# Fitting a minibinder to the aromatic and polar surface of a PadR regulator

How does a small binder cover exposed aromatic rings while satisfying the polar groups around them? That was the problem at this site on a PadR family transcriptional regulator from Barrientosiimonas, where tyrosines and histidines lay among serines, glutamines and arginines. All structures and binding changes described here were computed, not observed.

Target sequence: MPSAEPLPVSDLGGALLGLLARGPGTGYDLTRQMHRPVGYFWSAQHSQIYGELTRLEQDGLIRGRDVDGAGPRQSRRWSITSAGRRALHAFVTTPPPDRPTRSRLAVQAYSLWLADPDAARAMVQQVRRRHVELLADYAHEDAELGSPAVGDPEFGNAAALRMGVLGAEGMVAWCDWVLEALERG

Starting binder, 70 residues: MSTRAEMIELARMMARDFWAAYDPNDDPNDPDNPMAPFLPPGGAVPSYEELYARLARAFLREVDEEQARQ

This is the structural model for those sequences.
Amino acid sequence: MPSAEPLPVSDLGGALLGLLARGPGTGYDLTRQMHRPVGYFWSAQHSQIYGELTRLEQDGLIRGRDVDGAGPRQSRRWSITSAGRRALHAFVTTPPPDRPTRSRLAVQAYSLWLADPDAARAMVQQVRRRHVELLADYAHEDAELGSPAVGDPEFGNAAALRMGVLGAEGMVAWCDWVLEALERG
Amino acid sequence: MSTRAEMIELARMMARDFWAAYDPNDDPNDPDNPMAPFLPPGGAVPSYEELYARLARAFLREVDEEQARQ
Repeated sequence: MPSAEPLPVSDLGGALLGLLARGPGTGYDLTRQMHRPVGYFWSAQHSQIYGELTRLEQDGLIRGRDVDGAGPRQSRRWSITSAGRRALHAFVTTPPPDRPTRSRLAVQAYSLWLADPDAARAMVQQVRRRHVELLADYAHEDAELGSPAVGDPEFGNAAALRMGVLGAEGMVAWCDWVLEALERG
Repeated sequence: MSTRAEMIELARMMARDFWAAYDPNDDPNDPDNPMAPFLPPGGAVPSYEELYARLARAFLREVDEEQARQ
């Protein structure tokens, strides 16, 4: 009996289903794709990726087929199922939960008044350098994407990248505000 | 309930995929190369059995590290 209600998926499951909705792939293909556009915004260990693929298959959201190769070992190619597409659609259209995120940097910032000013400056300068480097990586990716139409899968890449850019720009601005305050003394 | 047997099976699945996709012309230092952390030093081409063993050890370390954080 078909279910009208799609199964809920984890954030990693949603990411993997999103990649497979663009085309089938092996776990290797998915691992590489996670590093490119999604890796700037999502990090998962290889074991977590492969564990989630197993769970998605057990839930009927993806289907695997062994692909013949040279020699005695075969790879497994995954495809999204119709149930997987329904679950992905529900995942995409459900507002994310209102859970507060914890930021170590915010916790550190709350107590910066306790720190040696030179140590505080060095720490914030390192945070700034990392985000400036991230912005350079984002600019390279943005140039490759151009301006994809909303209906194109690459719009998803551009949308996620834009979120990353604005976040990193905000972080650099915050660092500059702190560094200027530390300089005035 | 993440067991050692489950991690060994996941490592086997990954070894299959990675062995089938392995391209010695890929740059092992490319950060987008998911094989790079599991390649032997000096760029030697691993056997399937060596790749599987390296992956299994890495995944079992994750189990050990997670249990230690309890």

The binder's first helix lay across target Tyr28 and Tyr50, the following loop reached target Arg32 and Arg36, and the second helix met target His46 and Ser47. Each variant was made from the template, meaning the best design so far, and compared with it. Residues belong to the binder unless marked as the target's.

## Arg16 to Met, Met35 to Leu

Arg16, in the first helix, formed a salt bridge with target Asp66 and a hydrogen bond to the backbone of target Gln74. Loop residue Met35 grazed target Tyr28. With both mutated, binding was expected to stay about level, and the template was kept.

Met16 only brushed target Gln74, and Leu35 had no lasting contact, suggesting that the arginine's polar bonds were worth little net energy here.

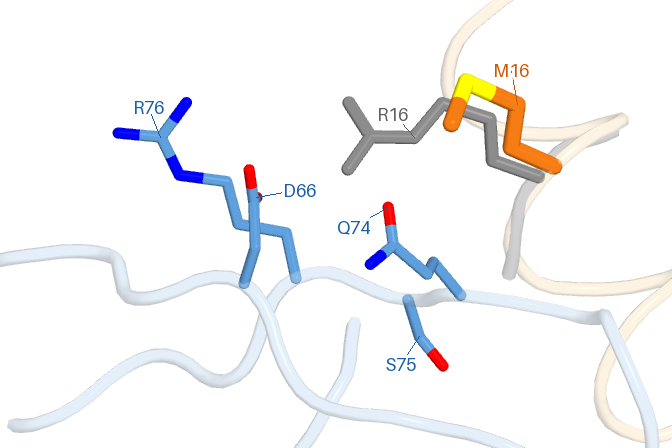
Arg16 to Met near target Asp66 and Gln74, with the old side chain gray, the new one orange and target residues blue. Throughout, dashed lines are the polar contacts of just the one model drawn; some don't hold up in repeat predictions, and the text doesn't count them.

## Asp17 to Phe, Asp26 to Tyr

From the first helix, Asp17 hydrogen-bonded to target Tyr50 and the backbone of target Gly27 and Arg76. Asp26, in the loop, skimmed target Tyr28. The mutated interface was predicted to bind far worse.

No reliable pose emerged. Phenylalanine is bulky and cannot replace a carboxylate's hydrogen bonds, which makes position 17 the likelier cause.

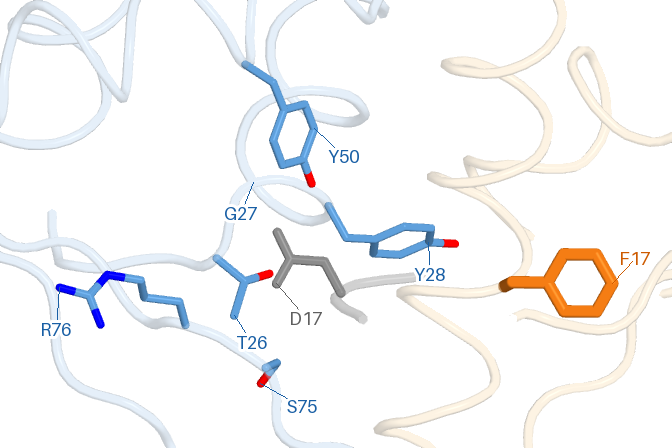
Asp17 to Phe, laid onto the template's pose, among target Gly27, Tyr50 and Arg76.

## Arg12 to Ala, Tyr48 to Phe

Arg12, in the first helix, had no stable target partner, while Tyr48 in the second rested against target Arg73. The modelled grip tightened, and this variant became the template.

Phe48 kept that contact, so the hydroxyl appeared dispensable. Asp17 settled against target Ser75, and Arg16 lost its salt bridge. These shifts did not clearly explain the gain.

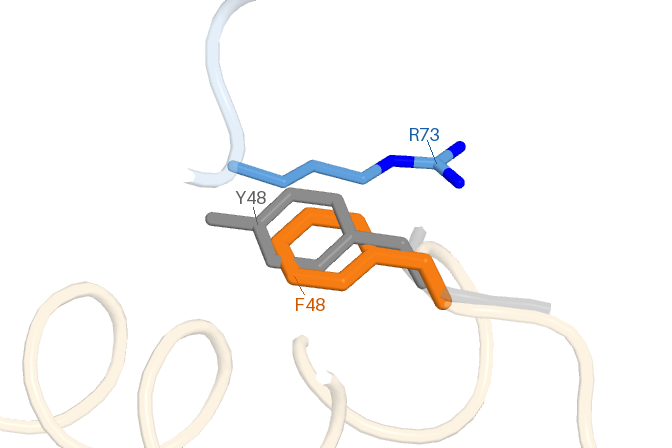
Tyr48 to Phe beside target Arg73.

## Leu10 to Ile, Arg16 to Leu, Trp19 to Tyr, Ala20 to Glu

All four sat in the first helix. Leu10 covered target Tyr50 and Gly51, Arg16 engaged target Arg73 and Gln74, and Trp19 and Ala20 grazed target Arg73 and Ser75, respectively. The predicted outcome was a large decline.

Ile10 retained only target Tyr50, and Leu16 only target Arg73. Tyr19 made no lasting contact, while Glu20 reached target Val67. Poorer packing at 10 and the lost backbone hydrogen bond at 16 may both have contributed.

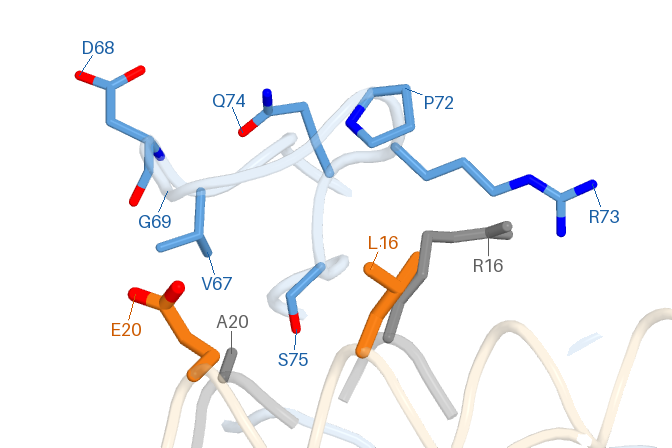
Arg16 to Leu and Ala20 to Glu near target Val67, Arg73 and Gln74.

## Leu10 to Phe, Met13 to Ile, Pro34 to Leu, Phe59 to Tyr

Leu10 and Met13 shared target Tyr50. Loop residue Pro34 nestled against target Tyr28, Thr31 and Arg32, and Phe59 in the second helix met target His46 and Ser47. Once these were replaced, binding was expected to fall sharply.

The binder could not be placed with confidence, so the damage could not be traced to one position.

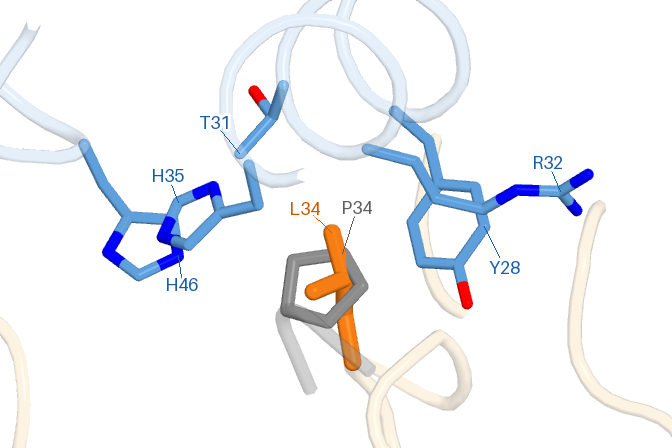
Pro34 to Leu near target Tyr28, Thr31 and Arg32.

## Ser2 to Leu, Arg16 to Ala

Ser2, near the amino terminus, had no regular contact. Arg16 lay along target Arg73 and Gln74, bonding to the latter's backbone. This interface was computed to bind worse.

Leu2 brushed target Ser47, and Ala16 kept only target Arg73. Glu49 also lost its salt bridge to that arginine. The combined polar losses may have outweighed new packing by Trp19 and Phe48.

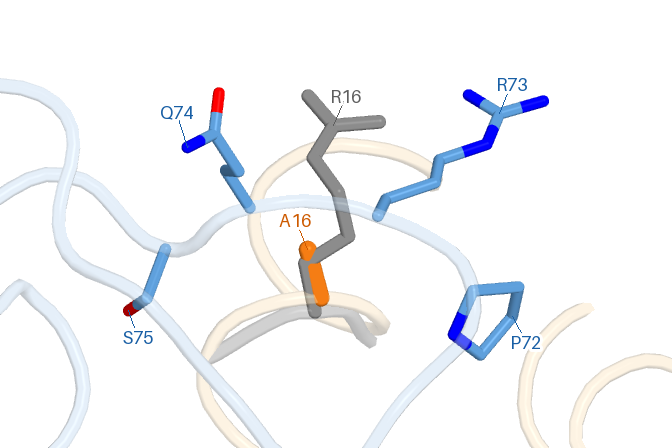
Arg16 to Ala beside target Arg73 and Gln74.

## Met13 to Val, Phe59 to Tyr

Met13 leaned on target Tyr50, and Phe59 on target His46 and Ser47. The variant's predicted grip loosened greatly.

There was no trustworthy pose to inspect. Valine is a poor helix former, and tyrosine adds a hydroxyl that needs room and a partner, so either could have hurt.

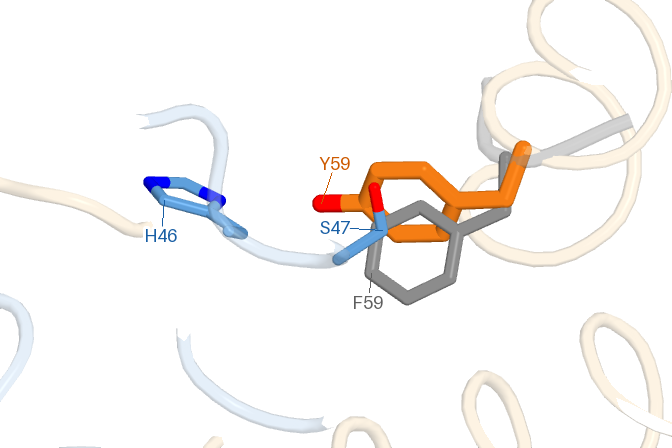
Phe59 to Tyr beside target His46 and Ser47.

## Leu10 to Tyr, Ala20 to Thr, Asn33 to Thr, Glu62 to Ser

Leu10 covered target Tyr50 and Gly51, Ala20 grazed target Ser75, and loop residue Asn33 skimmed target Tyr28 and Arg32. Glu62, in the second helix, touched target Gln45 and hydrogen-bonded to target Ser47. The computed result was a decline.

Tyr10 kept the same partners, Thr20 pressed against target Ser75, and Thr33 hydrogen-bonded to target Tyr28. Ser62 lost the bond to target Ser47. That loss, or the extra bulk at 10, perhaps outweighed the gains.

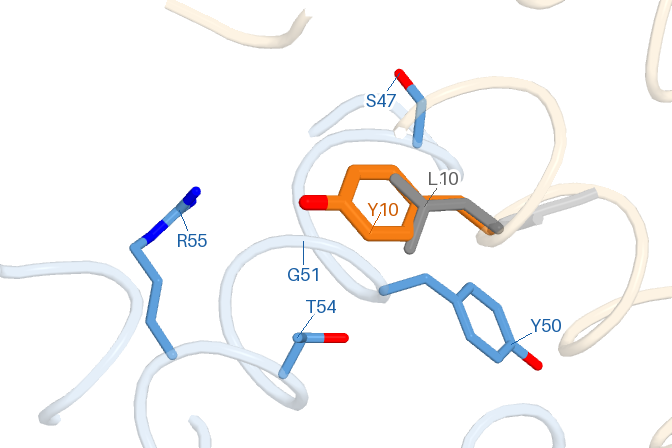
Leu10 to Tyr near target Tyr50 and Gly51.

## Met14 to His, Pro34 to Thr

Met14, in the first helix, contacted target His46 and Tyr50, while Pro34 met target Tyr28, Thr31 and Arg32. Binding was expected to remain roughly level, and the template stayed.

His14 kept both partners and added a hydrogen bond to target His46. Thr34 lay against target Arg32 and His35. Phe18 and Phe59 gained packing while Met7, Leu10 and Arg16 lost some, plausibly an even trade.

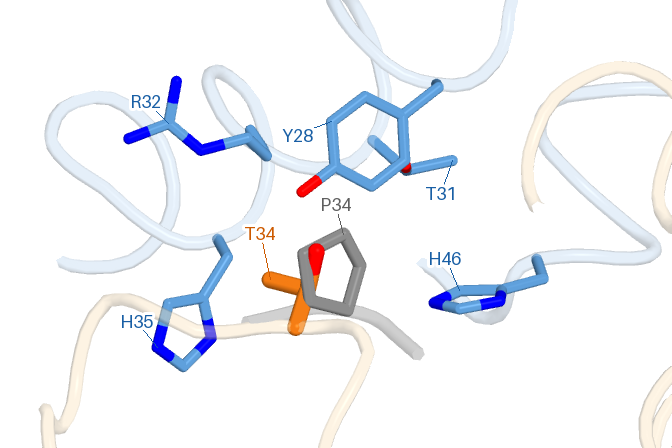
Pro34 to Thr near target Tyr28, Arg32 and His35.

## Asp32 to His, Phe59 to Ile

The binder's loop residue Asp32 formed a salt bridge with target Arg36, and Phe59 covered target His46 and Ser47. The new interface was predicted to bind much worse.

His32 touched target Arg36 and Pro37 without the salt bridge, and Ile59 scarcely reached target Ser47. Losing both a charge pair and aromatic packing probably accounted for the drop.

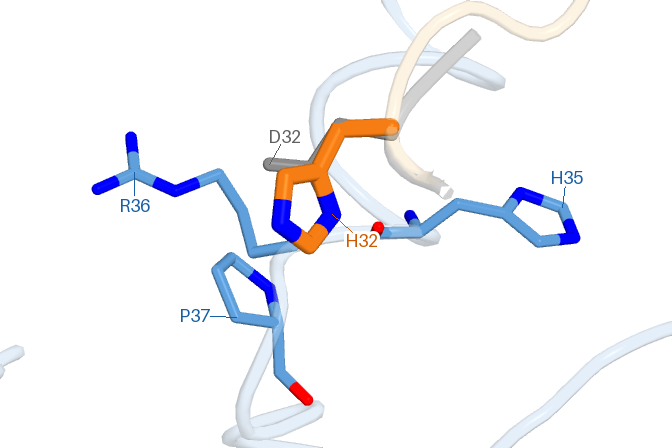
Asp32 to His beside target Arg36 and Pro37.

## Met7 to Gln, Ala21 to Leu

Toward opposite ends of the first helix, Met7 touched target Ser47 and Ala21 touched target Tyr28. The modelled grip loosened.

Gln7 lost steady contact, whereas Leu21 reached target Thr26, Tyr28 and Ser75. Arg16 and Asp32 lost some packing, so the larger leucine may have nudged the binder aside, although the missing methionine could also explain the result.

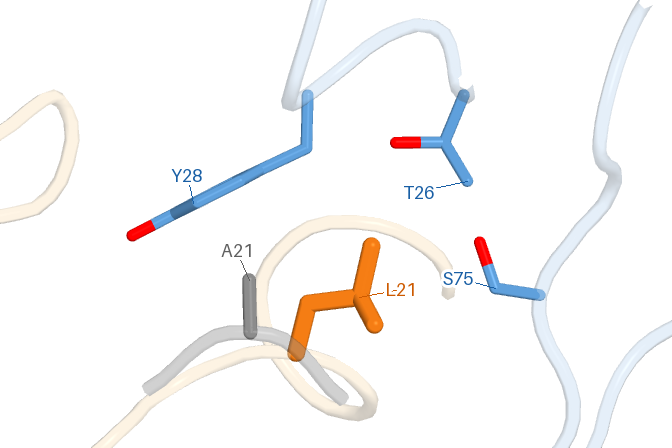
Ala21 to Leu among target Thr26, Tyr28 and Ser75.

## Ala21 to Met, Asp32 to His

Ala21 sat against target Tyr28, and Asp32 paired with target Arg36. Mutating both brought a predicted decline.

Met21 added target Thr26, and His32 hydrogen-bonded to the backbone of target His35. The salt bridge to target Arg36 again disappeared. A new one between Asp26 and target Arg32 apparently could not offset that loss or possible crowding at 21.

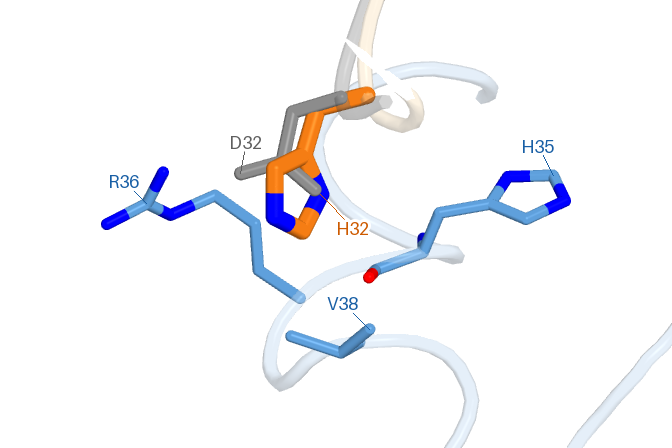
Asp32 to His near target His35 and Arg36.

## Asp17 to Glu, Phe48 to Tyr, Glu49 to Arg, Phe59 to Met

Asp17 hydrogen-bonded to target Gly27 and Tyr50. In the second helix, Phe48 and Glu49 engaged target Arg73, and Phe59 covered target His46 and Ser47. With these mutations, binding was expected to decrease.

Glu17 still touched target Tyr50 but lost the hydrogen bonds, suggesting that length mattered as well as charge. Tyr48 and Arg49 made no stable contact, the latter perhaps repelled by target Arg73, and Met59 only grazed target His46.

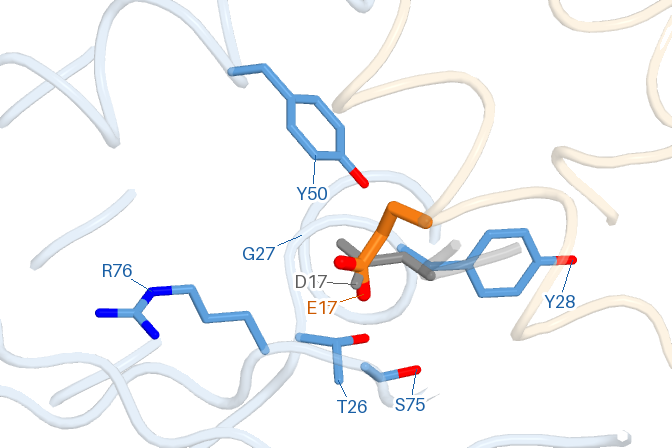
Asp17 to Glu among target Gly27, Tyr50 and Ser75.

## Asp17 to Asn, Ala20 to Tyr, Asp32 to Arg, Glu62 to Gln

Asp17 bonded to target Gly27 and Tyr50, Asp32 to target Arg36, and Glu62 to target Ser47. Ala20 skimmed target Ser75. This interface was computed to bind far worse.

No dependable pose was found. Removing three carboxylates and adding a positive charge probably suited this arginine-rich surface poorly, and Tyr20 may have added crowding.

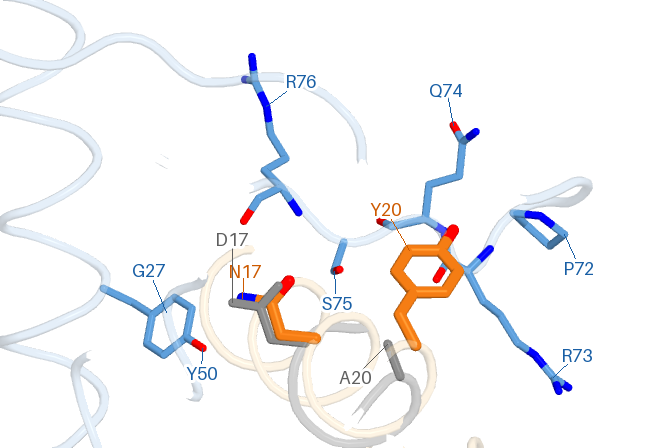
Asp17 to Asn and Ala20 to Tyr, laid onto the template's pose, near target Gly27, Tyr50 and Ser75.

## Met13 to Gln, Leu55 to Ile

Met13 rested on target Tyr50, while Leu55 in the second helix had no persistent target contact. The predicted grip tightened, and both mutations entered the template.

Gln13 kept the same partner, and Ile55 stayed off the interface, so the contacts left the gain unexplained. Glutamine may offer similar reach with a tip better suited to polar surroundings.

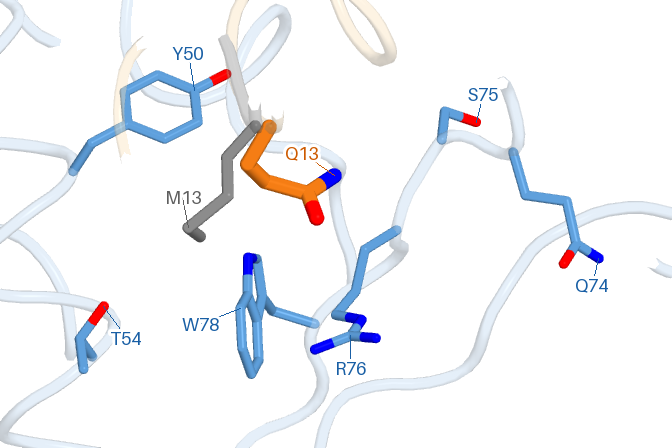
Met13 to Gln near target Tyr50, Gln74 and Arg76.

## Arg16 to Ala, Ala20 to Glu

Arg16 still engaged target Arg73 and Gln74, and Ala20 brushed target Ser75. The computed outcome was essentially no change, so neither mutation was retained.

Ala16 kept only target Arg73, which Phe48 and Glu49 released. Glu20 touched target Gly69 and hydrogen-bonded to the backbone of target Ala70, while Gln13 took over the backbone bond to target Gln74. These replacements may have compensated for the missing arginine.

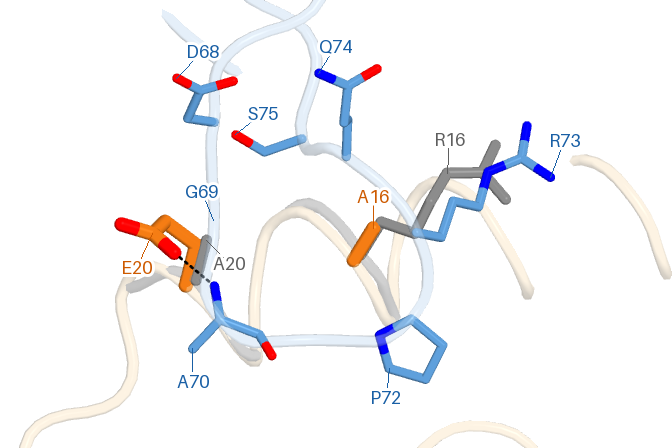
Arg16 to Ala and Ala20 to Glu near target Gly69, Ala70 and Arg73.

## Ser2 to Leu, Trp19 to Tyr, Ala20 to Glu, Val45 to Glu

In this template, Ser2, Trp19 and loop residue Val45 lacked steady target contacts, and Ala20 only grazed target Ser75. With all four mutated, binding was expected to increase, and the variant became the template.

Tyr19 packed against target Arg73 and Glu20 against target Ser75, to which Asp17 gained a hydrogen bond. Met35 settled onto target Tyr28. Leu2 merely brushed target Ser47, and Glu45 had no stable partner. Better coverage of the target's loop was a plausible cause, though no mutation was isolated.

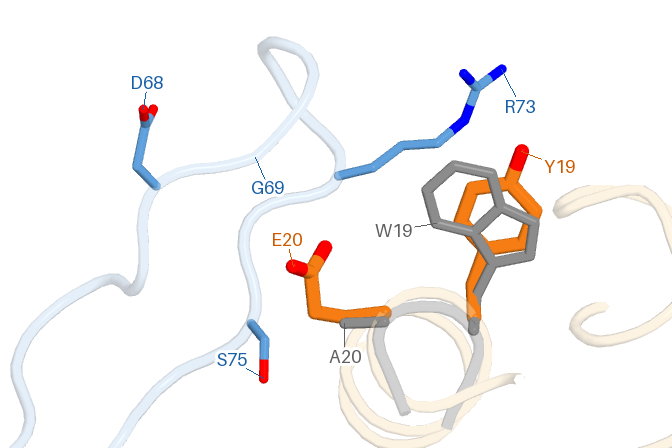
Ala20 to Glu and Trp19 to Tyr near target Arg73 and Ser75.

## The best design

That last variant was the best overall, with predicted binding far better than the start. It carried Ser2 to Leu, Arg12 to Ala, Met13 to Gln, Trp19 to Tyr, Ala20 to Glu, Val45 to Glu, Tyr48 to Phe and Leu55 to Ile. Leu2, Tyr19 and Glu20 had all appeared in losing variants, so a poor combination did not rule out its members.

Final sequence: MLTRAEMIELAAQMARDFYEAYDPNDDPNDPDNPMAPFLPPGGAEPSFEELYARIARAFLREVDEEQARQ

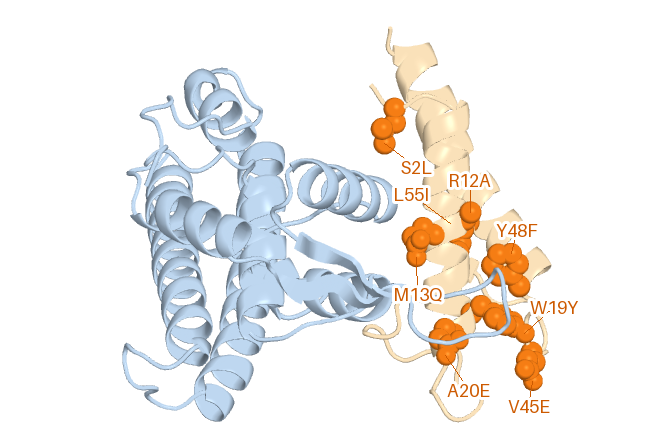
The final complex, with the target pale blue, the binder pale orange and side chains that differ from the start as orange spheres.

## What this target wants

The predictions favored a short carboxylate at position 17, hydrogen-bonded to target Tyr50 and Ser75 and the backbone of target Gly27 and Arg76. Around it, Leu10, Met14, Phe18, a small Ala21 and Pro34 covered the target's two tyrosines. Target His46 and Ser47 were best served by Phe59, supported by Met7, Phe38 and a hydrogen bond from Glu62, while target Arg36 paired with an acidic Asp32. The best combination also placed Gln13 against target Tyr50 and Arg76, and Arg16, Tyr19 and Glu20 along the target's loop from Arg73 to Ser75.

Positions 14, 16 and 34 tolerated some substitutions. The predictions disfavored every variant that replaced Leu10, Asp17, Asp32, Phe59 or Glu62, or enlarged Ala21. Because mutations always came in groups, each of those cautions remained an inference.